Client: Which surface of the target does this antibody Fv cover?

Consultant: The target is an NlpC/P60 domain-containing protein from Micromonosporaceae. The Fv covers a loop rich in arginine and glycine, along with neighbouring strands and helices. Nothing here is measured: every structure and every effect on binding is a computed prediction.

Client: The target sequence is: MPADPPTAAQVLGVARRLHDVVYVWGGVSTYGIDCSGLVHLAWRRFGVRLPRDADDQARATTPLALGEERPGDLYFFARPGRGVHHIGFVSAYPGARRQMLHACYTRRRVIDEPLAGDRADTLVAVHRVSDGRVSALGAD

The starting design is: VH: EVQLVESGGGLVQPGGSLRLSCAASEITISDDNMRWVRQAPGKGLEWVSDIYKVGATHYADSVKGRFSISRDNSKNTMYLQMSDLRAEDTAVYYCARASGSKDVGASVWGQGTTVTVSS VL: DIQMTQSPASLSASVGDRVTISCQASQDIDEALNWYQHKPGRAPKLLIFDASKLHTGVPSRFSGSGSGTHFTLTISSLQPEDIATYYCLQDYSYPLTFGGGTKVEIK

The predicted pose of the binder on its target:
Amino acid sequence: MPADPPTAAQVLGVARRLHDVVYVWGGVSTYGIDCSGLVHLAWRRFGVRLPRDADDQARATTPLALGEERPGDLYFFARPGRGVHHIGFVSAYPGARRQMLHACYTRRRVIDEPLAGDRADTLVAVHRVSDGRVSALGAD
Amino acid sequence: EVQLVESGGGLVQPGGSLRLSCAASEITISDDNMRWVRQAPGKGLEWVSDIYKVGATHYADSVKGRFSISRDNSKNTMYLQMSDLRAEDTAVYYCARASGSKDVGASVWGQGTTVTVSS
Amino acid sequence: DIQMTQSPASLSASVGDRVTISCQASQDIDEALNWYQHKPGRAPKLLIFDASKLHTGVPSRFSGSGSGTHFTLTISSLQPEDIATYYCLQDYSYPLTFGGGTKVEIK
């Protein structure tokens, strides 16, 4: 039997410790990290190996109805009908404003911030990493 | 050659239901994001619904709660289930491949199927 | 919702003329604007995506430009087969919205 999967709260806790890590395209380390790298690294710390890029992470995780997300779930951003171009952690229960912990190219670092403007307008999906295990698409 | 073929249109009374089909050949619908667009008589094009390859769905406000987009991968077919139909839903309905993660927008379209909602 | 205002609603031009169609977005949509050609009884056809990129197989007389809120489609030398209605479409955010269309005819 594999070990029990981590809780979403535990994974989000690891991701929060990466706050202020600099944004680096293709980065997956504490020296530099990008949006899907943050998600990949946080889950990897618990032995869960998600795919490296955001579109494959969307494919490997379970879609939820918008509004059913919980802290530790994943927000996905895309232009309508286009591929996913950004991902981040749900960092608070949805209320008047959604909150996301993500590696942000514009802010040049990992940051926890409300969804506003373009991010609110391009949110296309919310997913959950089911049982803490992920499909072989991203596995080495 | 790549084709999308719509079917299932027809005449229906207000409040009625209809299911449109979009059968694909030489592409695999499950690999793509898919779209419905409609055109009412004398009007322009109007977006109706998208379905992502990962299952997420989106709808125009005018159809939310009444229309449901889905796909059956074993039949390589996308559906639009329409309920509580209204006169303003009268249109030619087109299905389109909305494209995948690196794509250029909807470049493959069907020829359309006509829905008429009339007493 | 993002409103797309397209002008003119119709135009008439001679073969060989330069034709320009404009599309105005109610908010900044960056370059997330596409142009479609639609002929009666036919499927819509993608001409230009992401404001200025020519779709494969589309004649080079078609070009697009713009960013932010103002966009244009240009036909450098109108041909008889270009008789159609042209639509802009924003794919910046849901819901997707089309312009009202521009009907192009030959004099």

Numbering runs sequentially along each chain, without an antibody scheme, and binder residues are marked VH or VL. Each trial builds on the baseline, the best design so far.

The first trial has two VL substitutions, A to Y at position 32 and L to V at position 96. Sort it: stronger binder, weaker binder, or no change?

Consultant: A stronger binder, by prediction, so this becomes the baseline. In CDR-L1, VL A32 touches target R79, whereas tyrosine reaches R82 too, and VL Y92 gains a backbone hydrogen bond to R79. VL V96 lies against target P80 as leucine did. An aromatic ring suits arginine's long, flat-ended side chain, so tyrosine is the likelier contributor, though neither substitution is tested alone.

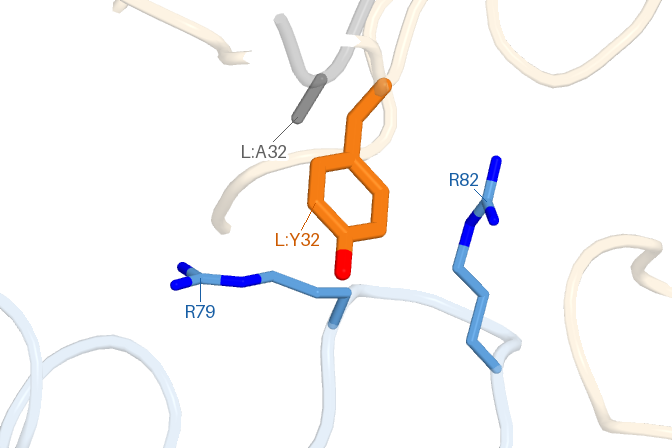
VL A to Y at position 32 beside target R79 and R82, with the old side chain gray, the new one orange and target residues blue. The close-ups each come from a single predicted structure, whose polar contacts are dashed; the text counts only contacts that most of the models share.

Client: VH V to I at position 54, with VL S to Y at position 93: keep or toss?

Consultant: Keep both; predicted binding improves. In CDR-H2, the longer VH I54 retains valine's contact with target H127 and adds A58. In CDR-L3, VL S93 only grazes target P80, while tyrosine lies along D118, D121 and T122 and hydrogen bonds to D118. Both larger side chains plausibly fill unused space.

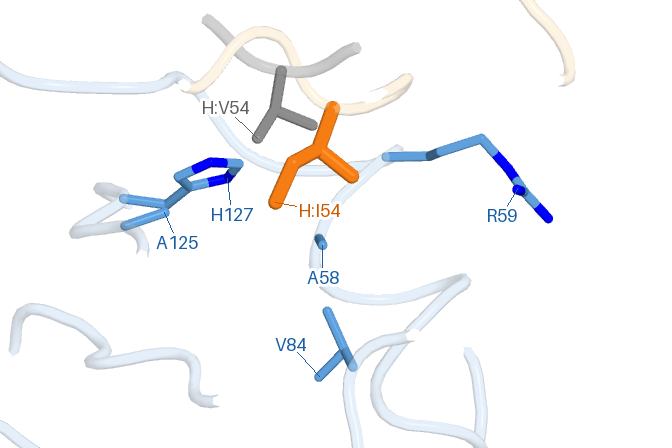
VH V to I at position 54, with target A58, R59, V84, A125 and H127.

Client: What consequence do VH K to R at position 53 and VL D to V at position 50 have for binding?

Consultant: Essentially none is predicted, so the baseline stands. VH K53 forms a salt bridge with target D55; arginine pairs with D56 as well, but remains near the like-charged R59. In CDR-L2, valine gives up the salt bridge from VL D50 to target R82. Gain and loss may cancel, or both may matter little.

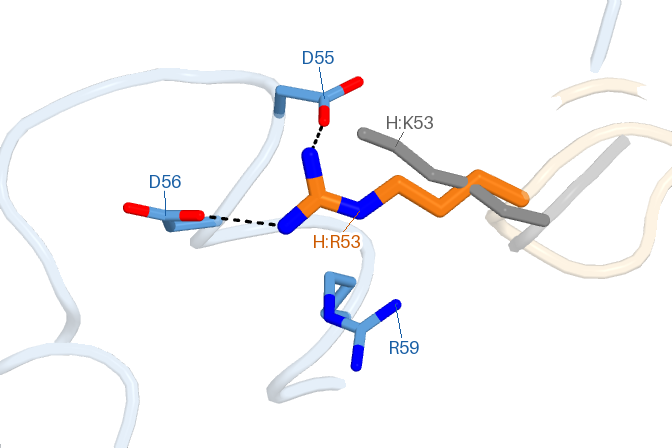
VH K to R at position 53, with target D55, D56 and R59.

Client: Tell me if this set compromises binding: VH N to T at position 33, VL Y to Q at position 32, and VL Y to W at position 93.

Consultant: Yes, severely, in the prediction, and it is discarded. No reliable complex emerges, so I can only describe what is at stake. VH N33, in CDR-H1, hydrogen bonds to the backbone of target G81 and R82. VL Y32 covers target R79 and R82, and VL Y93 bonds to D118. Three attachment points change together, and none can be singled out.

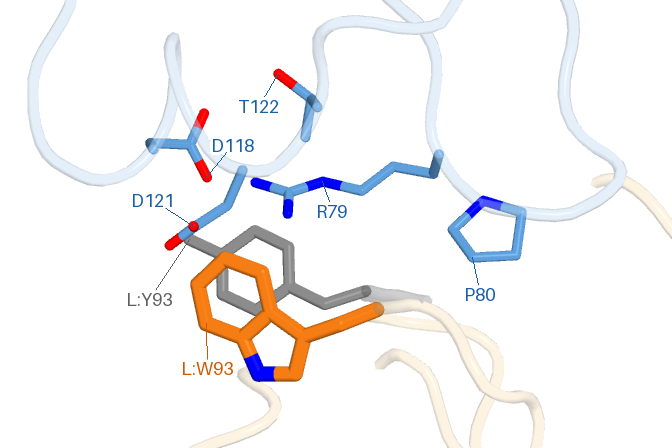
VL Y to W at position 93, with target R79, P80, D118, D121 and T122.

Client: Would you expect VH Y to E at position 52 and VH K to W at position 53 to help engagement?

Consultant: No, modelled engagement is about the same, and neither is kept. VH Y52 rests on target A78, G81 and V124 and hydrogen bonds to the loop backbone; glutamate merely brushes G81 and V124. VH W53 trades lysine's salt bridge for packing against target D55, A58 and R59. That may compensate, or the tyrosine may matter less than its contacts suggest.

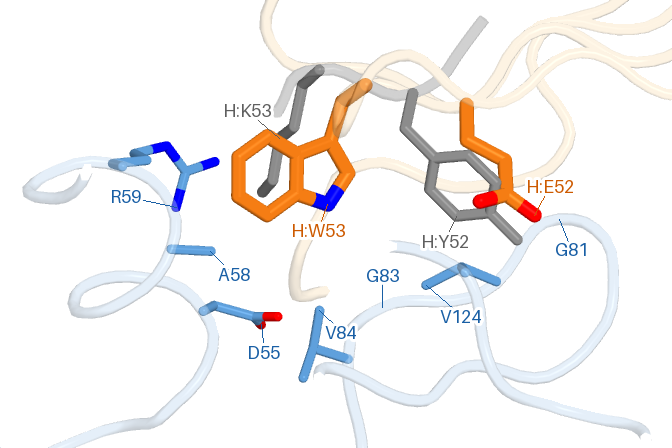
VH Y to E at position 52 and K to W at position 53, with target D55, A58, R59, G81 and V124.

Client: Stronger, weaker or unchanged: VH R to K at position 35, VH A to P at position 98, and VL Y to F at position 93?

Consultant: Predicted to be far weaker, so the baseline stays. The new complex is too uncertain to read. In the baseline, VH R35 skims target P80 and G81, and VH A98 sits against G81. Proline could distort CDR-H3 there, and VL F93 lacks the hydroxyl for bonding to target D118, but either explanation is a guess.

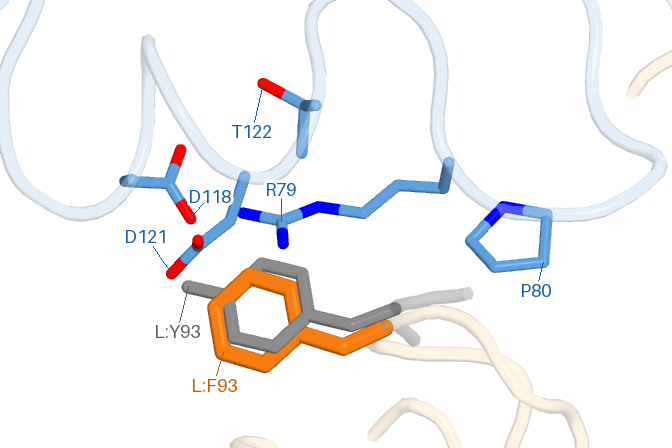
VL Y to F at position 93, with target R79, P80, D118, D121 and T122.

Client: Keep or toss VH Y to D at position 52, VH S to Y at position 99, and VL Y to F at position 94?

Consultant: Toss; predicted binding worsens sharply, with no trustworthy placement. All three original residues meet target G81: VH Y52 and VL Y94 hydrogen bond to its backbone, and VH S99 touches it lightly. Since glutamate is tolerated at VH 52, losing that ring alone seems an insufficient explanation. Crowding at VH 99 or removing the VL 94 hydroxyl could contribute.

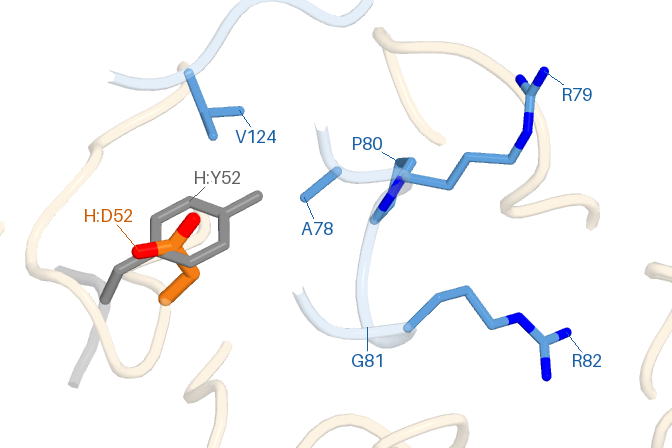
VH Y to D at position 52, with target A78, R79, P80, G81, R82 and V124.

Client: What follows for binding from VH H to F at position 58 and VH G to P at position 100?

Consultant: It is predicted to strengthen, and both enter the baseline. VH F58 meets target V124 as histidine did, but its nonpolar ring probably suits valine better. VH G100 has no stable contact, whereas proline leans on target R82 and may stiffen CDR-H3. Their shares cannot be separated.

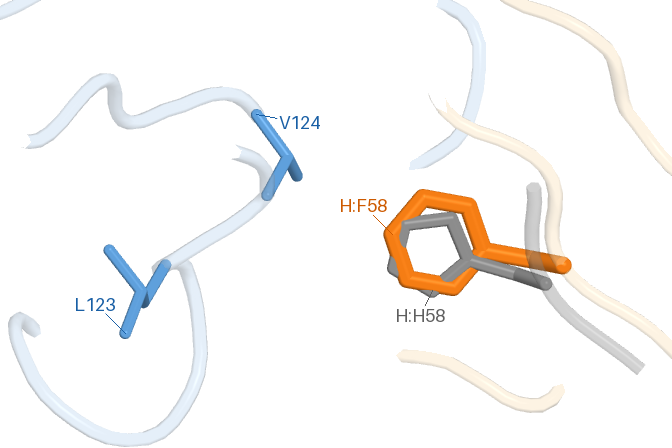
VH H to F at position 58, with target L123 and V124.

Client: Do VH Y to F at position 52 and VL Y to L at position 32 compromise binding?

Consultant: No, predicted binding holds about level, so the baseline is unchanged. VH F52 loses tyrosine's hydrogen bonds to the target R79 and G81 backbone, but keeps its packing and adds P80. VL L32 still covers target R79 and R82, suggesting that nonpolar bulk can serve there without a ring.

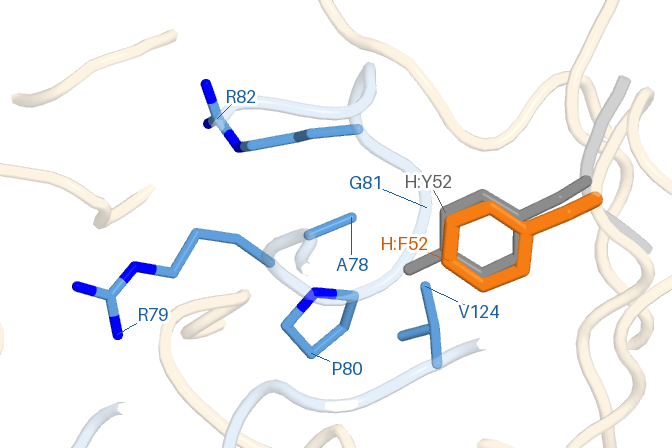
VH Y to F at position 52, with target A78, R79, P80, G81, R82 and V124.

Client: Should VH F to I at position 58 and VL Y to E at position 92 help the binder engage?

Consultant: No, they are expected to hinder it greatly, and both are dropped. The model finds no dependable arrangement. The substitutions remove the VH F58 ring from target V124 and the VL Y92 ring from target R79. Glutamate might seem a good partner for arginine, but it would also sit near target D118, where repulsion is possible. Either substitution could be responsible.

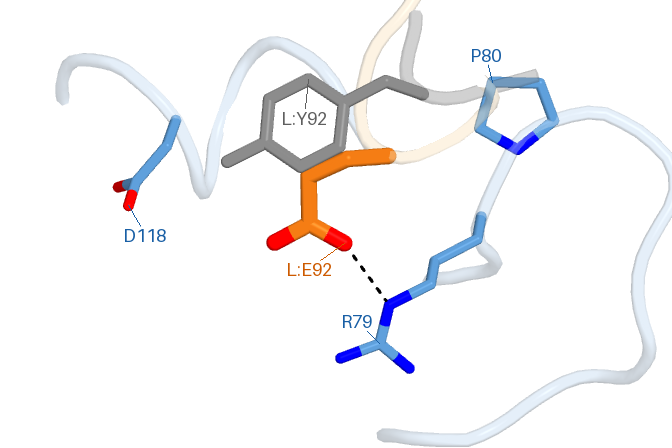
VL Y to E at position 92, with target R79, P80 and D118.

Client: How would you sort three VH substitutions: Y to I at position 52, S to D at position 99, and V to E at position 104?

Consultant: As a stronger predicted binder, with all three carried forward. Of tyrosine's contacts, VH I52 retains only target V124, while neighbouring VH I54 gains target V84. VH D99 presses against target R82, which serine only skimmed. VH 104 has no lasting contact before or after. Extra negative charge may complement the arginine-rich loop, but neither new acid forms a salt bridge with it, so the contacts explain the gain only partly.

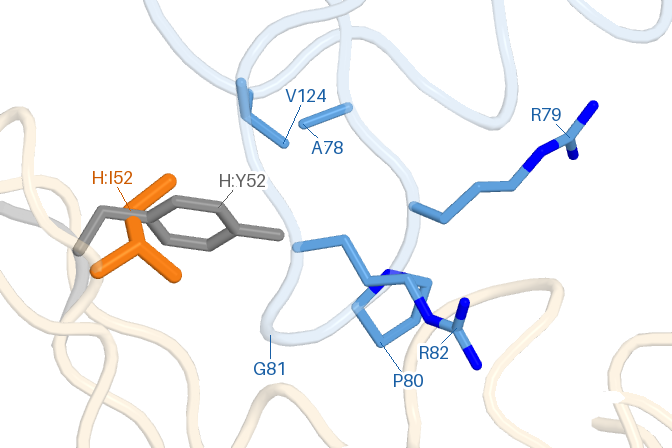
VH Y to I at position 52, with target A78, R79, P80, G81, R82 and V124.

Client: VH S to F at position 101, plus VL D to F at position 91: keep or toss?

Consultant: Toss; computed binding worsens. Both rings reach target R82, which VH S101 hardly contacted, but the VL D91 salt bridge disappears, and VH P100 and VL Y32 lose touch with that arginine. VH D99 gains a salt bridge to it, apparently without making up the difference. The rings may be displacing better partners.

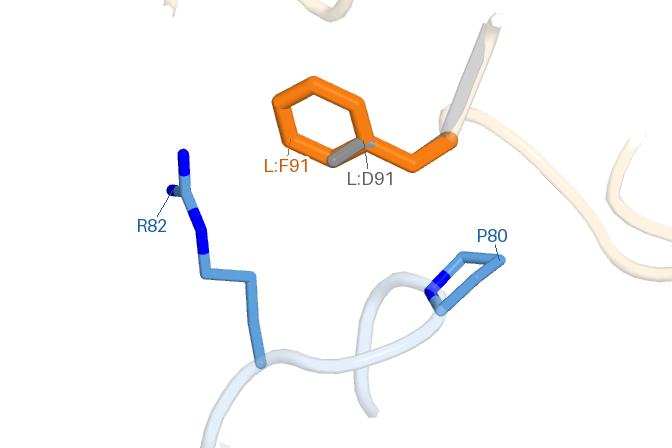
VL D to F at position 91, with target P80 and R82.

Client: What effect do VH P to S at position 100 and VL D to G at position 50 have?

Consultant: Little or none is predicted, so neither is adopted. Serine loosens the contact that VH P100 made with target R82, and glycine removes the VL D50 salt bridge. However, VH D103 now pairs with R82, suggesting that one nearby acid can stand in for another.

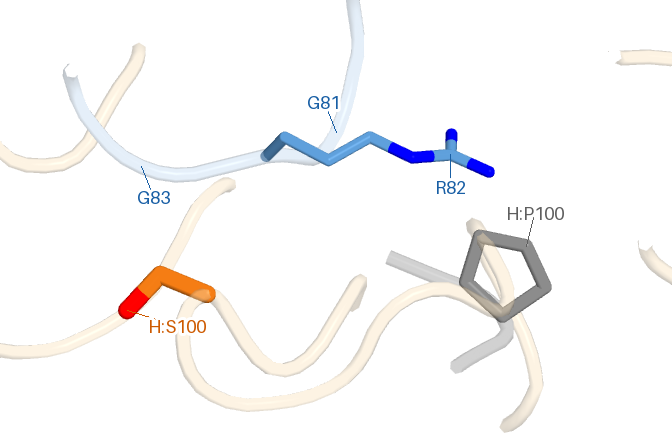
VH P to S at position 100, with the old binder laid onto the new pose and target G81, R82 and G83 drawn.

Client: Tell me whether VH P to Q at position 100 and VL Y to N at position 93 compromise binding.

Consultant: Yes, predicted binding weakens, and the baseline stays. VH Q100 loses proline's contact with target R82. VL N93 hydrogen bonds to target R79 but abandons D118, D121 and T122. Because serine is tolerated at VH 100, I suspect the lost tyrosine more, though it is not isolated.

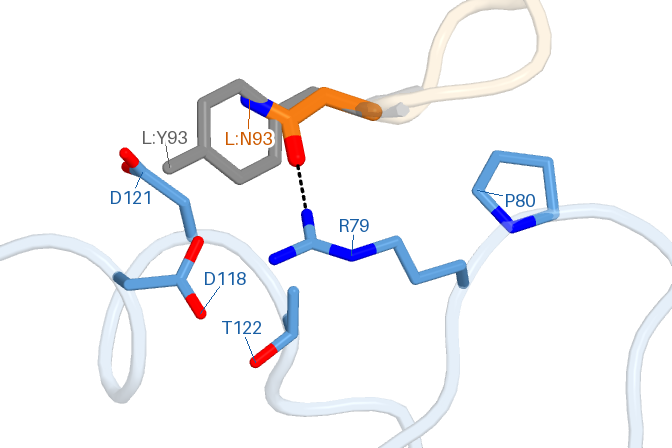
VL Y to N at position 93, with target R79, P80, D118, D121 and T122.

Client: Which design is best overall?

Consultant: The one from trial 11, predicted to bind far better than the start, with a confidently modelled interface. It carries VH I52, I54, F58, D99, P100 and E104, and VL Y32, Y93 and V96.

Its sequence is: VH: EVQLVESGGGLVQPGGSLRLSCAASEITISDDNMRWVRQAPGKGLEWVSDIIKIGATFYADSVKGRFSISRDNSKNTMYLQMSDLRAEDTAVYYCARADPSKDEGASVWGQGTTVTVSS VL: DIQMTQSPASLSASVGDRVTISCQASQDIDEYLNWYQHKPGRAPKLLIFDASKLHTGVPSRFSGSGSGTHFTLTISSLQPEDIATYYCLQDYYYPVTFGGGTKVEIK

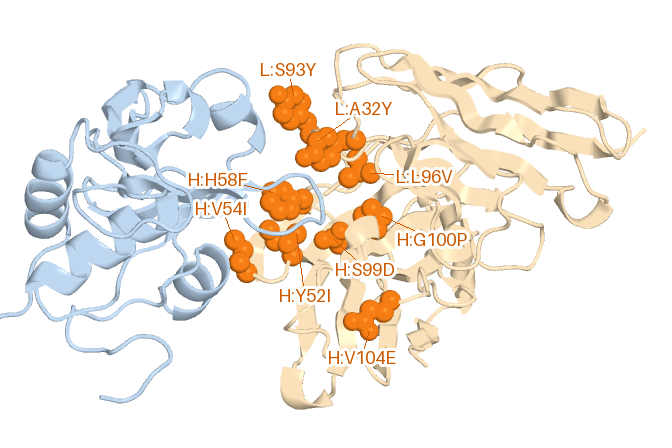
The whole final complex, target pale blue and binder pale orange, with side chains that differ from the start as orange spheres.

Client: So what does this target want from a binder?

Consultant: The predictions favor enclosing the target loop from R79 to R82. That means acids around R82, with VL D91 retained and VL D50 more replaceable, and bulk at VL 32, where tyrosine or leucine serves. VH N33 and VL Y94 hydrogen bond to the target G81 backbone, and VL Y92 lies against target R79.

Beside the loop, they favor nonpolar side chains: VH I52 and F58 on target V124, and VH I54 on target A58, F76 and V84. Tyrosine at VL 93 covers target D118, D121 and T122, and every set replacing it fares worse. VH 52 and 53 accept varied chemistry.

They disfavor crowding target R82 with new rings at the cost of VL D91, and changing several loop-gripping residues at once. Since every trial combines substitutions, these single-position preferences remain inferences.